Shaping a minibinder against UPF0235 protein A7A08_01086

A protein surface that mixes greasy side chains with charged ones poses a double problem. A binder has to cover the nonpolar atoms closely enough to displace water, without leaving any charge buried and unpaired. This site on UPF0235 protein A7A08_01086, from Hyphomicrobiaceae, is such a surface, and the binder is a helical miniprotein of 83 residues.

Target sequence: MPFRRDSEGVLLAVRLTPKSGRDQVEGIEEFDGAPVLKARVRAVPEDGKANSALEKLIAKWIGLPHTNVSVEKGGKSRLKQVRLEGDAETLDVVVRSRVKDLEA

Starting binder sequence: SNKPPFTPADHRKFRAAVRVVIREYVRFDEEGASEEEKEANLRRAAELKDKIESHGARTKRAARQMATLIAYLDIISGAVRSQ

Computed backbone of the complex, before any changes:
């Protein structure tokens, strides 16, 4: 699974392609032997614009309020750690259901 | 509106109730479920959403907690329908 849970919620591993033709969660790929979500955004990488666009994209994809979603690590890197804040047990189930839809 | 406030005690109560809906979805996914069982869980989710929405947010924290629980119910209801 391209995520782990902890006491604060769920942390998604995302490989982000900025300056793309669309905002989209595309699927799961392997990166260095570990699964990551593949995503693209139209936004340019500069000044946190791609990170902000990724937060909105993930919030929309999952169905969570935008304020629950933030890029926690990988500020300038294409490999991002995206925090989903909330009840970790519930978020584990929610994210698994969305990942299942990508693998269909 | 004269809605009662959404308190920390309400948050604990509704969070626990949302977890029941979630655990039923997991059980259905693992063990299978009849259409009657799925419909009962969907009704439970809808009733919880109505109860949560009958409260008023007096703080930004309460508003976020309410929105988050409603989002969980909406997401899981969609997942049950896809089973």
């Amino acid at each position: 699974m391209p995520f782990r849970r902890d006491s604060e919620g769920v942390l998604l591993a995302v490989r982000l392609t900025p300056k793309s033709g669309r905002d989209q969660v595309e699927g799961i790929e392997e990166f260095d032997g570990a699964p990551v979500l593949k995503a693209r955004v139209r936004a340019v990488p500069e000044d946190g614009k791609a990170n902000s666009a990724l937060e909105k994209l993930i919030a929309k994809w999952i169905g969570l309020p935008h304020t629950n979603v933030s890029v926690e690590k990988g500020g300038k890197s294409r490999l991002k750690q995206v925090r989903l804040e909330g009840d970790a047990e519930t978020l584990d189930v929610v994210v698994r259901s969305r990942v299942k839809d990508l693998e269909a | 509106s004269n809605k009662p406030p959404f308190t920390p005690a309400d948050h604990r109560k509704f969070r626990a109730a949302v977890r029941v809906v979630i655990r039923e979805y997991v059980r259905f996914d693992e063990e299978g479920a009849s259409e009657e069982e799925k419909e009962a869980n969907l009704r439970r989710a809808a009733e919880l959403k109505d109860k949560i929405e009958s409260h008023g947010a007096r703080t930004k924290r309460a508003a976020r907690q309410m929105a988050t629980l409603i989002a969980y119910l909406d997401i899981i209801s969609g997942a049950v329908r896809s089973q």

All structures and outcomes here are computed from models of the interface, not measured.

In the starting model, the binder's first helix lies against target Thr90 and Val93 and forms salt bridges to Asp87, Glu89 and Lys100. Its third helix meets the target around Leu64, Leu91 and Val94. Each trial makes one substitution in the incumbent, the best design so far, and is judged against it.

What does alanine in place of binder Tyr25 do? Prediction: it is expected to reduce affinity. Tyrosine, on the first helix, rests against target Val93, whereas alanine makes no lasting contact, probably because its methyl group cannot span the gap. The starting design remains the incumbent.

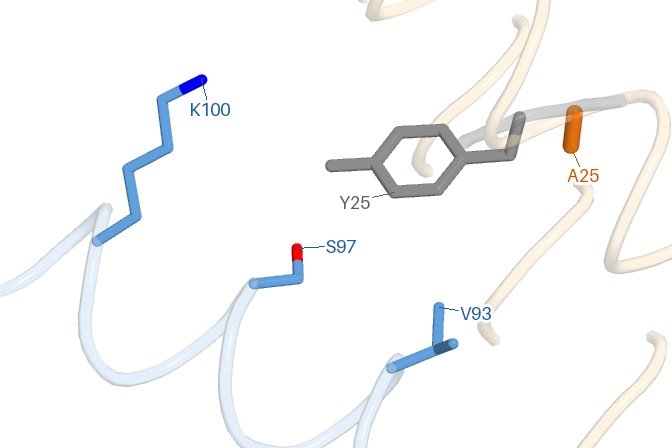
Alanine in place of Tyr25, with the old side chain gray, the new one orange, and target Val93, Ser97 and Lys100 blue. In every panel, a dashed line is a polar contact in that particular model; the text follows the consensus of the predictions, so the two can differ.

How does asparagine in place of binder Arg23 fare? Prediction: the variant is expected to be a much weaker binder. This first-helix arginine forms a salt bridge with target Glu89, which a short, neutral amide cannot reproduce. That loss may contribute, but the variant has no reliably modelled binding position to inspect.

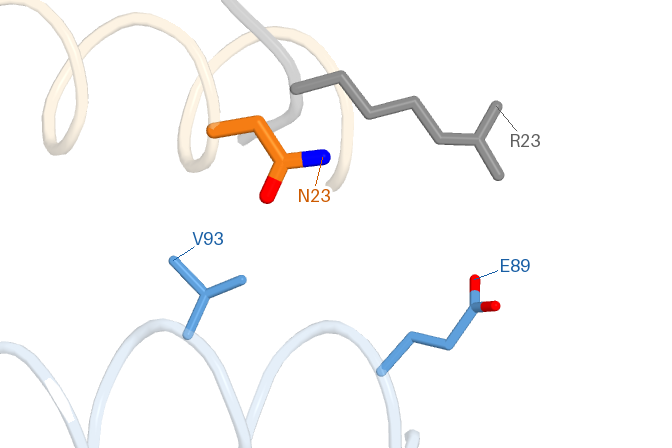
Asparagine in place of Arg23, with target Glu89 and Val93.

What about arginine in place of binder Ile75? Prediction: the effect is strongly negative. Isoleucine, on the third helix, nestles against target Ile62, Gly63 and Val94. With arginine the binder cannot be placed with confidence; a long, charged side chain presumably suits this nonpolar patch poorly.

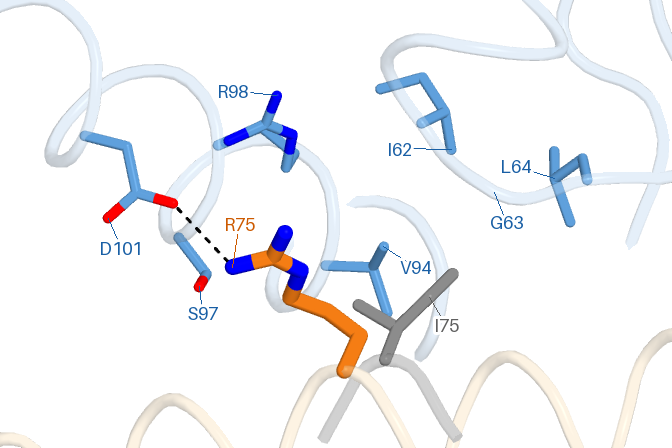
Arginine in place of Ile75, with target residues including Ile62, Gly63, Val94 and Arg98.

What follows from lysine in place of binder Arg23? Prediction: it is expected to reduce affinity sharply. Lysine keeps the salt bridge to target Glu89 and also lies against that residue. Elsewhere, binder Arg15 gains contact with target Asp87, while binder Tyr25 loses target Val93. Keeping the charge is not enough here, though the contacts do not clearly explain so large a drop.

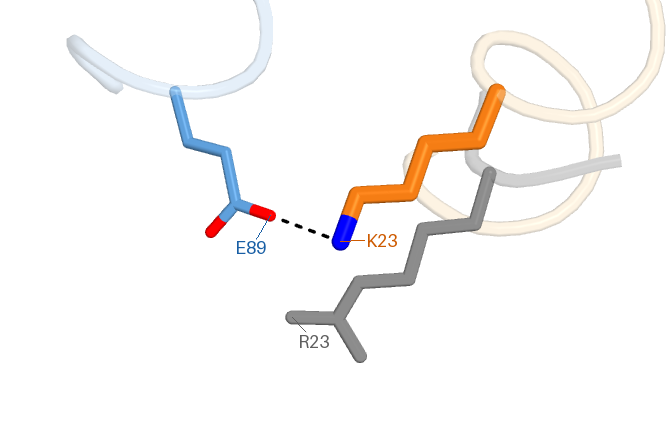
Lysine in place of Arg23, with target Glu89.

How does glutamate in place of binder Ile75 compare? Prediction: a far weaker binder is expected. The modelled complex becomes uncertain. A likely reason is that a carboxylate is costly to strip of water, and isoleucine's partners, target Ile62, Gly63 and Val94, offer no compensating charge.

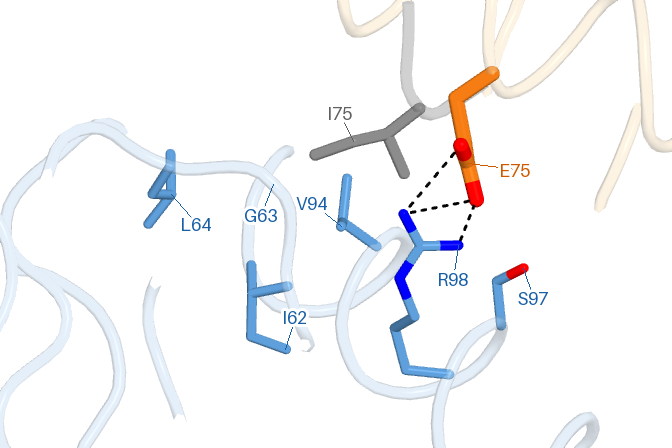
Glutamate in place of Ile75, with target residues including Ile62, Gly63 and Val94.

And threonine in place of binder Ile75? Prediction: this is expected to reduce affinity greatly. Threonine branches like isoleucine but is shorter and carries a hydroxyl, so it probably covers the patch at target Ile62 and Val94 less well. No dependable bound arrangement emerges to confirm this.

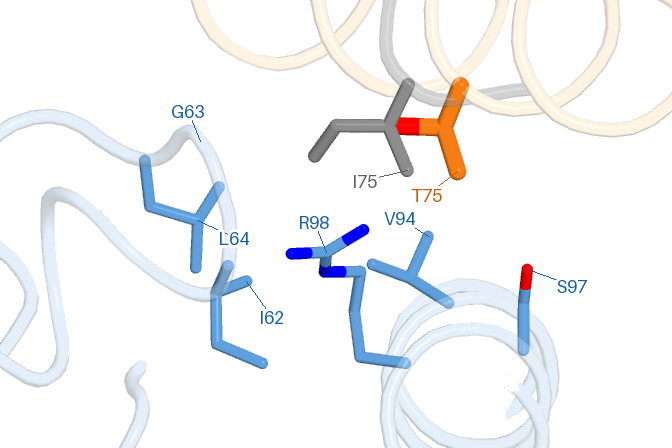
Threonine in place of Ile75, with target residues including Ile62, Leu64 and Val94.

What happens with aspartate in place of binder Tyr25? Prediction: the effect is large and negative. The ring that meets target Val93 gives way to a short, charged group, plausibly a poor neighbour for valine. How this variant would sit on the target is unresolved.

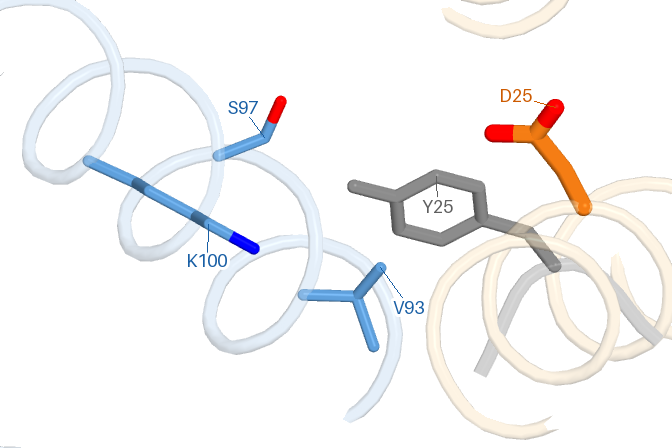
Aspartate in place of Tyr25, with target Val93, Ser97 and Lys100.

What does glutamine in place of binder Ala71 do? Prediction: the design is expected to bind much more weakly. This third-helix alanine sits against target Leu64, where there may be little room for a longer, polar side chain. The variant's model is too uncertain to show new contacts.

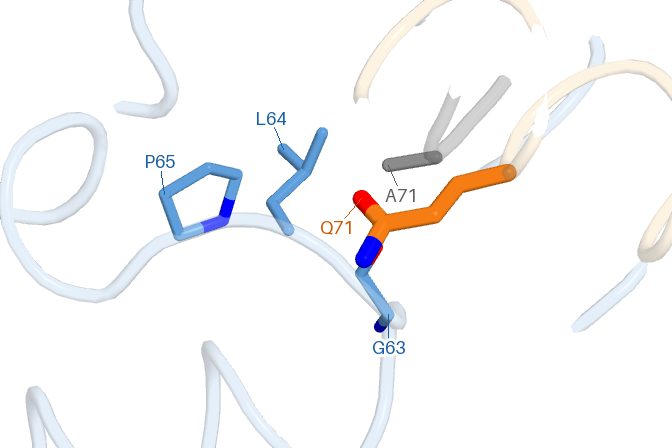
Glutamine in place of Ala71, with target Gly63, Leu64 and Pro65.

How does methionine in place of binder Ile75 fare? Prediction: it is expected to reduce affinity severely, leaving the starting design as the incumbent. Methionine is nonpolar, yet it too yields no trustworthy placement. The patch at target Ile62, Gly63 and Val94 therefore seems to need isoleucine's compact, branched shape as well as its greasiness.

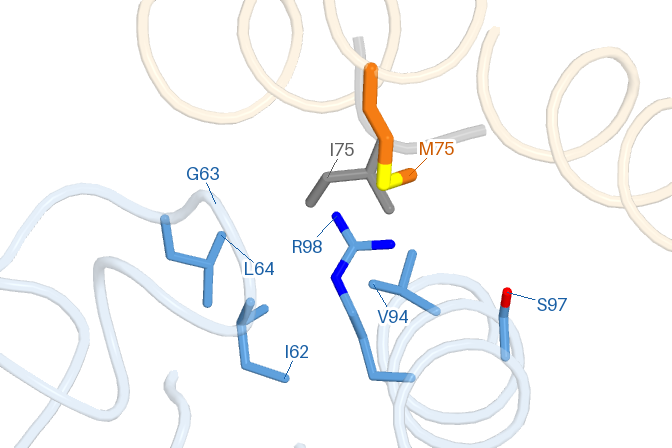
Methionine in place of Ile75, with target residues including Ile62, Gly63 and Val94.

What about leucine in place of binder Gln83? Prediction: it is expected to enhance affinity greatly. Neither residue, in the loop at the binder's C terminus, keeps steady contact with the target. Binder Arg15 gains contact with target Asp87, but that also happens with the unfavorable Lys23, so the contacts leave the gain unexplained. The Leu83 design becomes the incumbent.

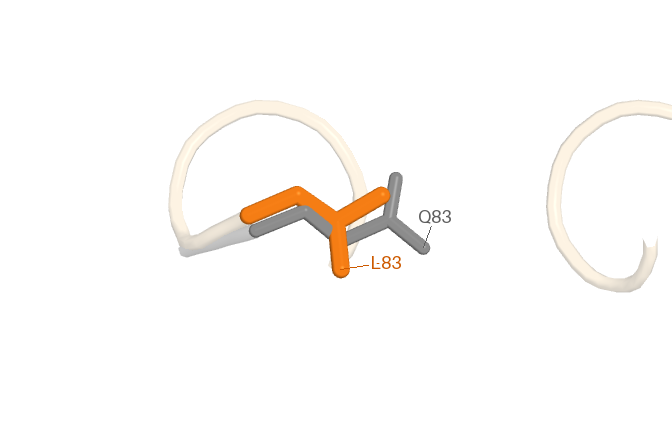
Leucine in place of Gln83, with no target residue near enough to be drawn.

With Leu83 present, what does lysine in place of binder Arg23 do? Prediction: affinity is expected to stay about the same. The salt bridge to target Glu89 dwindles to a glancing contact, yet the earlier penalty does not recur. The cost of this substitution apparently depends on the rest of the design. The incumbent keeps Arg23.

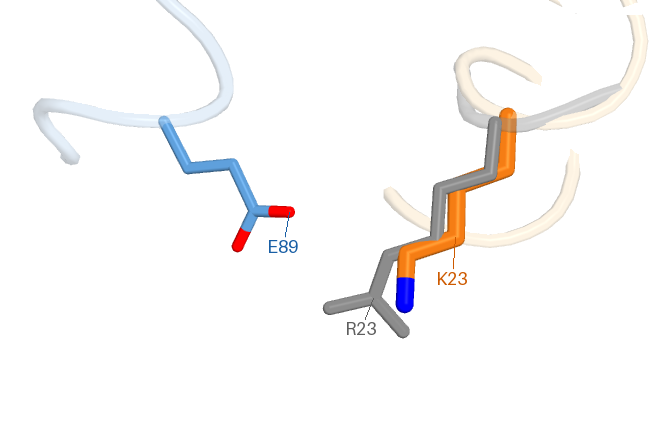
Lysine in place of Arg23, shown with target Glu89.

How does isoleucine in place of binder Tyr25 compare? Prediction: this variant is expected to be a far weaker binder. Isoleucine loses tyrosine's contact with target Val93 and finds no steady replacement. Nonpolar character alone seems insufficient without the ring's reach.

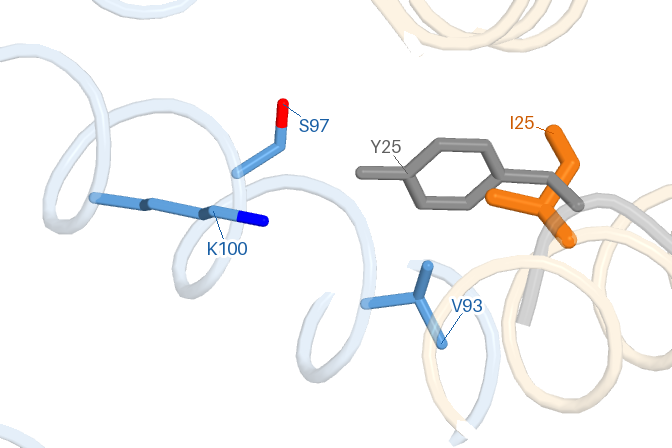
Isoleucine in place of Tyr25, with target Val93, Ser97 and Lys100.

And glutamine in place of binder Tyr25? Prediction: the effect is strongly negative. Glutamine does not hold the contact with target Val93, and the losses spread. Binder Asp29 gives up its salt bridge to target Lys100, while binder Ala71 and Ile75 part from target Leu64 and Ile62, respectively. Tyrosine may thus help seat both helices, and it stays.

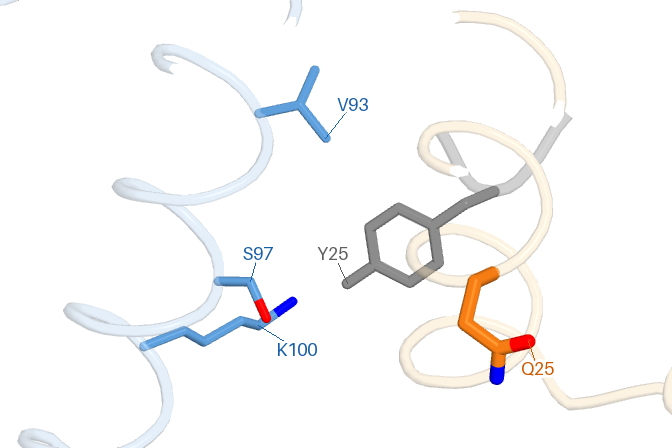
Glutamine in place of Tyr25, with target Val93, Ser97 and Lys100.

What follows from valine in place of binder Ile22? Prediction: a stronger binder is expected. At this first-helix position, isoleucine touches target Thr90 and Val93, while valine, one carbon smaller, touches only Val93. The smaller branched side chain may let the helix settle more comfortably, although the contacts alone do not explain the gain. Val22 joins Leu83 in the incumbent.

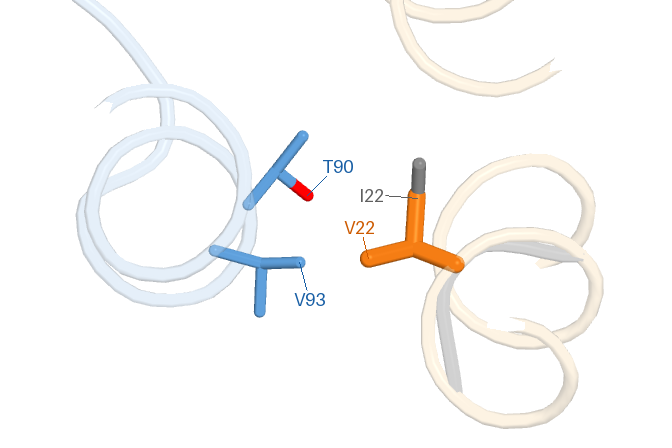
Valine in place of Ile22, with target Thr90 and Val93.

With Val22 and Leu83 present, how does glutamate in place of binder Ile75 fare? Prediction: it is expected to reduce affinity sharply. Isoleucine's fit against target Ile62, Gly63 and Val94 again gives way to an uncertain complex, suggesting that charge is unwelcome here in either background. The incumbent keeps Ile75.

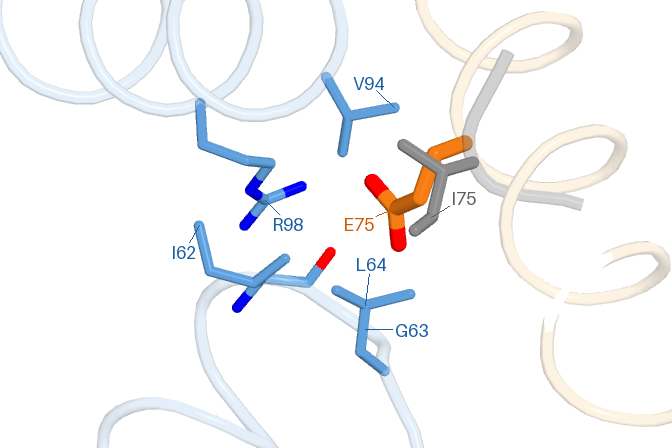
Glutamate in place of Ile75, with target Ile62, Gly63, Leu64, Val94 and Arg98.

What happens with methionine in place of binder Ala79? Prediction: the effect is positive. Alanine, on the third helix, only grazes target Ser97, whereas methionine lies across Val93, Val94 and Ser97. Binder Val22 also gains contact with target Thr90, and binder Tyr72 settles against target Asp87. In exchange, binder Arg15 leaves target Asp87, and binder Arg64 loses a hydrogen bond to target Asn68. Covering more nonpolar surface probably outweighs these losses, and Met79 is kept.

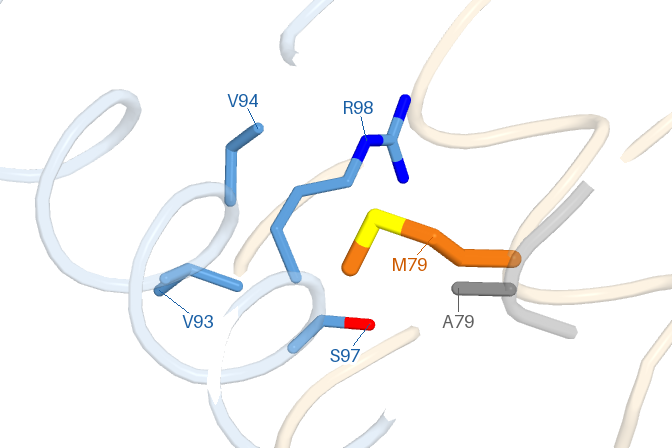
Methionine in place of Ala79, with target Val93, Val94, Ser97 and Arg98.

The best design overall carries Val22, Met79 and Leu83. Its interface is modelled with confidence, and it is expected to be a much stronger binder than the starting design.

Final binder sequence: SNKPPFTPADHRKFRAAVRVVVREYVRFDEEGASEEEKEANLRRAAELKDKIESHGARTKRAARQMATLIAYLDIISGMVRSL

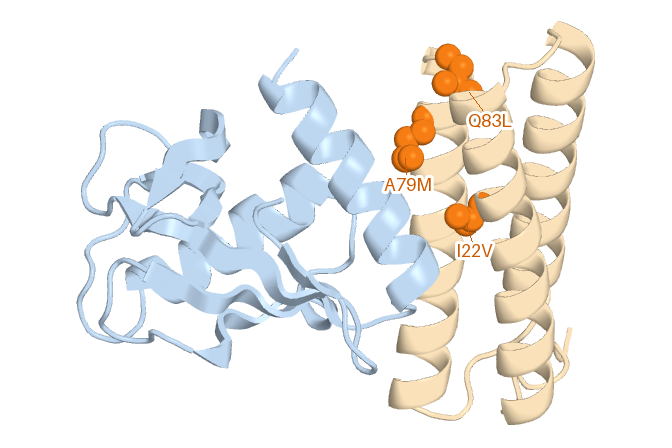
The whole final complex, with the target pale blue, the binder pale orange, and side chains that differ from the start as orange spheres.

The predictions favor a binder that covers the target's nonpolar surface with closely fitted side chains. On the first helix, that means a small branched valine at 22, the tyrosine ring at 25 and the untested Val26, all gathered around target Val93. On the third helix, it means a small alanine at 71 against target Leu64, isoleucine at 75 against target Ile62, Gly63 and Val94, and a long, flexible methionine at 79 over target Val93 and Val94. Leucine at binder position 83 is strongly favored, although it has no steady target partner.

Polar contacts complete the modelled interface. Binder Arg19 and Arg23 pair with target Asp87 and Glu89, binder Thr68 hydrogen bonds to target Asn68, and binder Tyr72 hydrogen bonds to the backbone of target Asp87 while covering target Leu64, Thr90 and Leu91. Of these, only position 23 is varied, and arginine is the safest choice there, since lysine is tolerated in just one of the two backgrounds. The predictions argue against asparagine at 23, giving up the ring at 25, glutamine at 71, and charged or polar residues, or even methionine, at 75.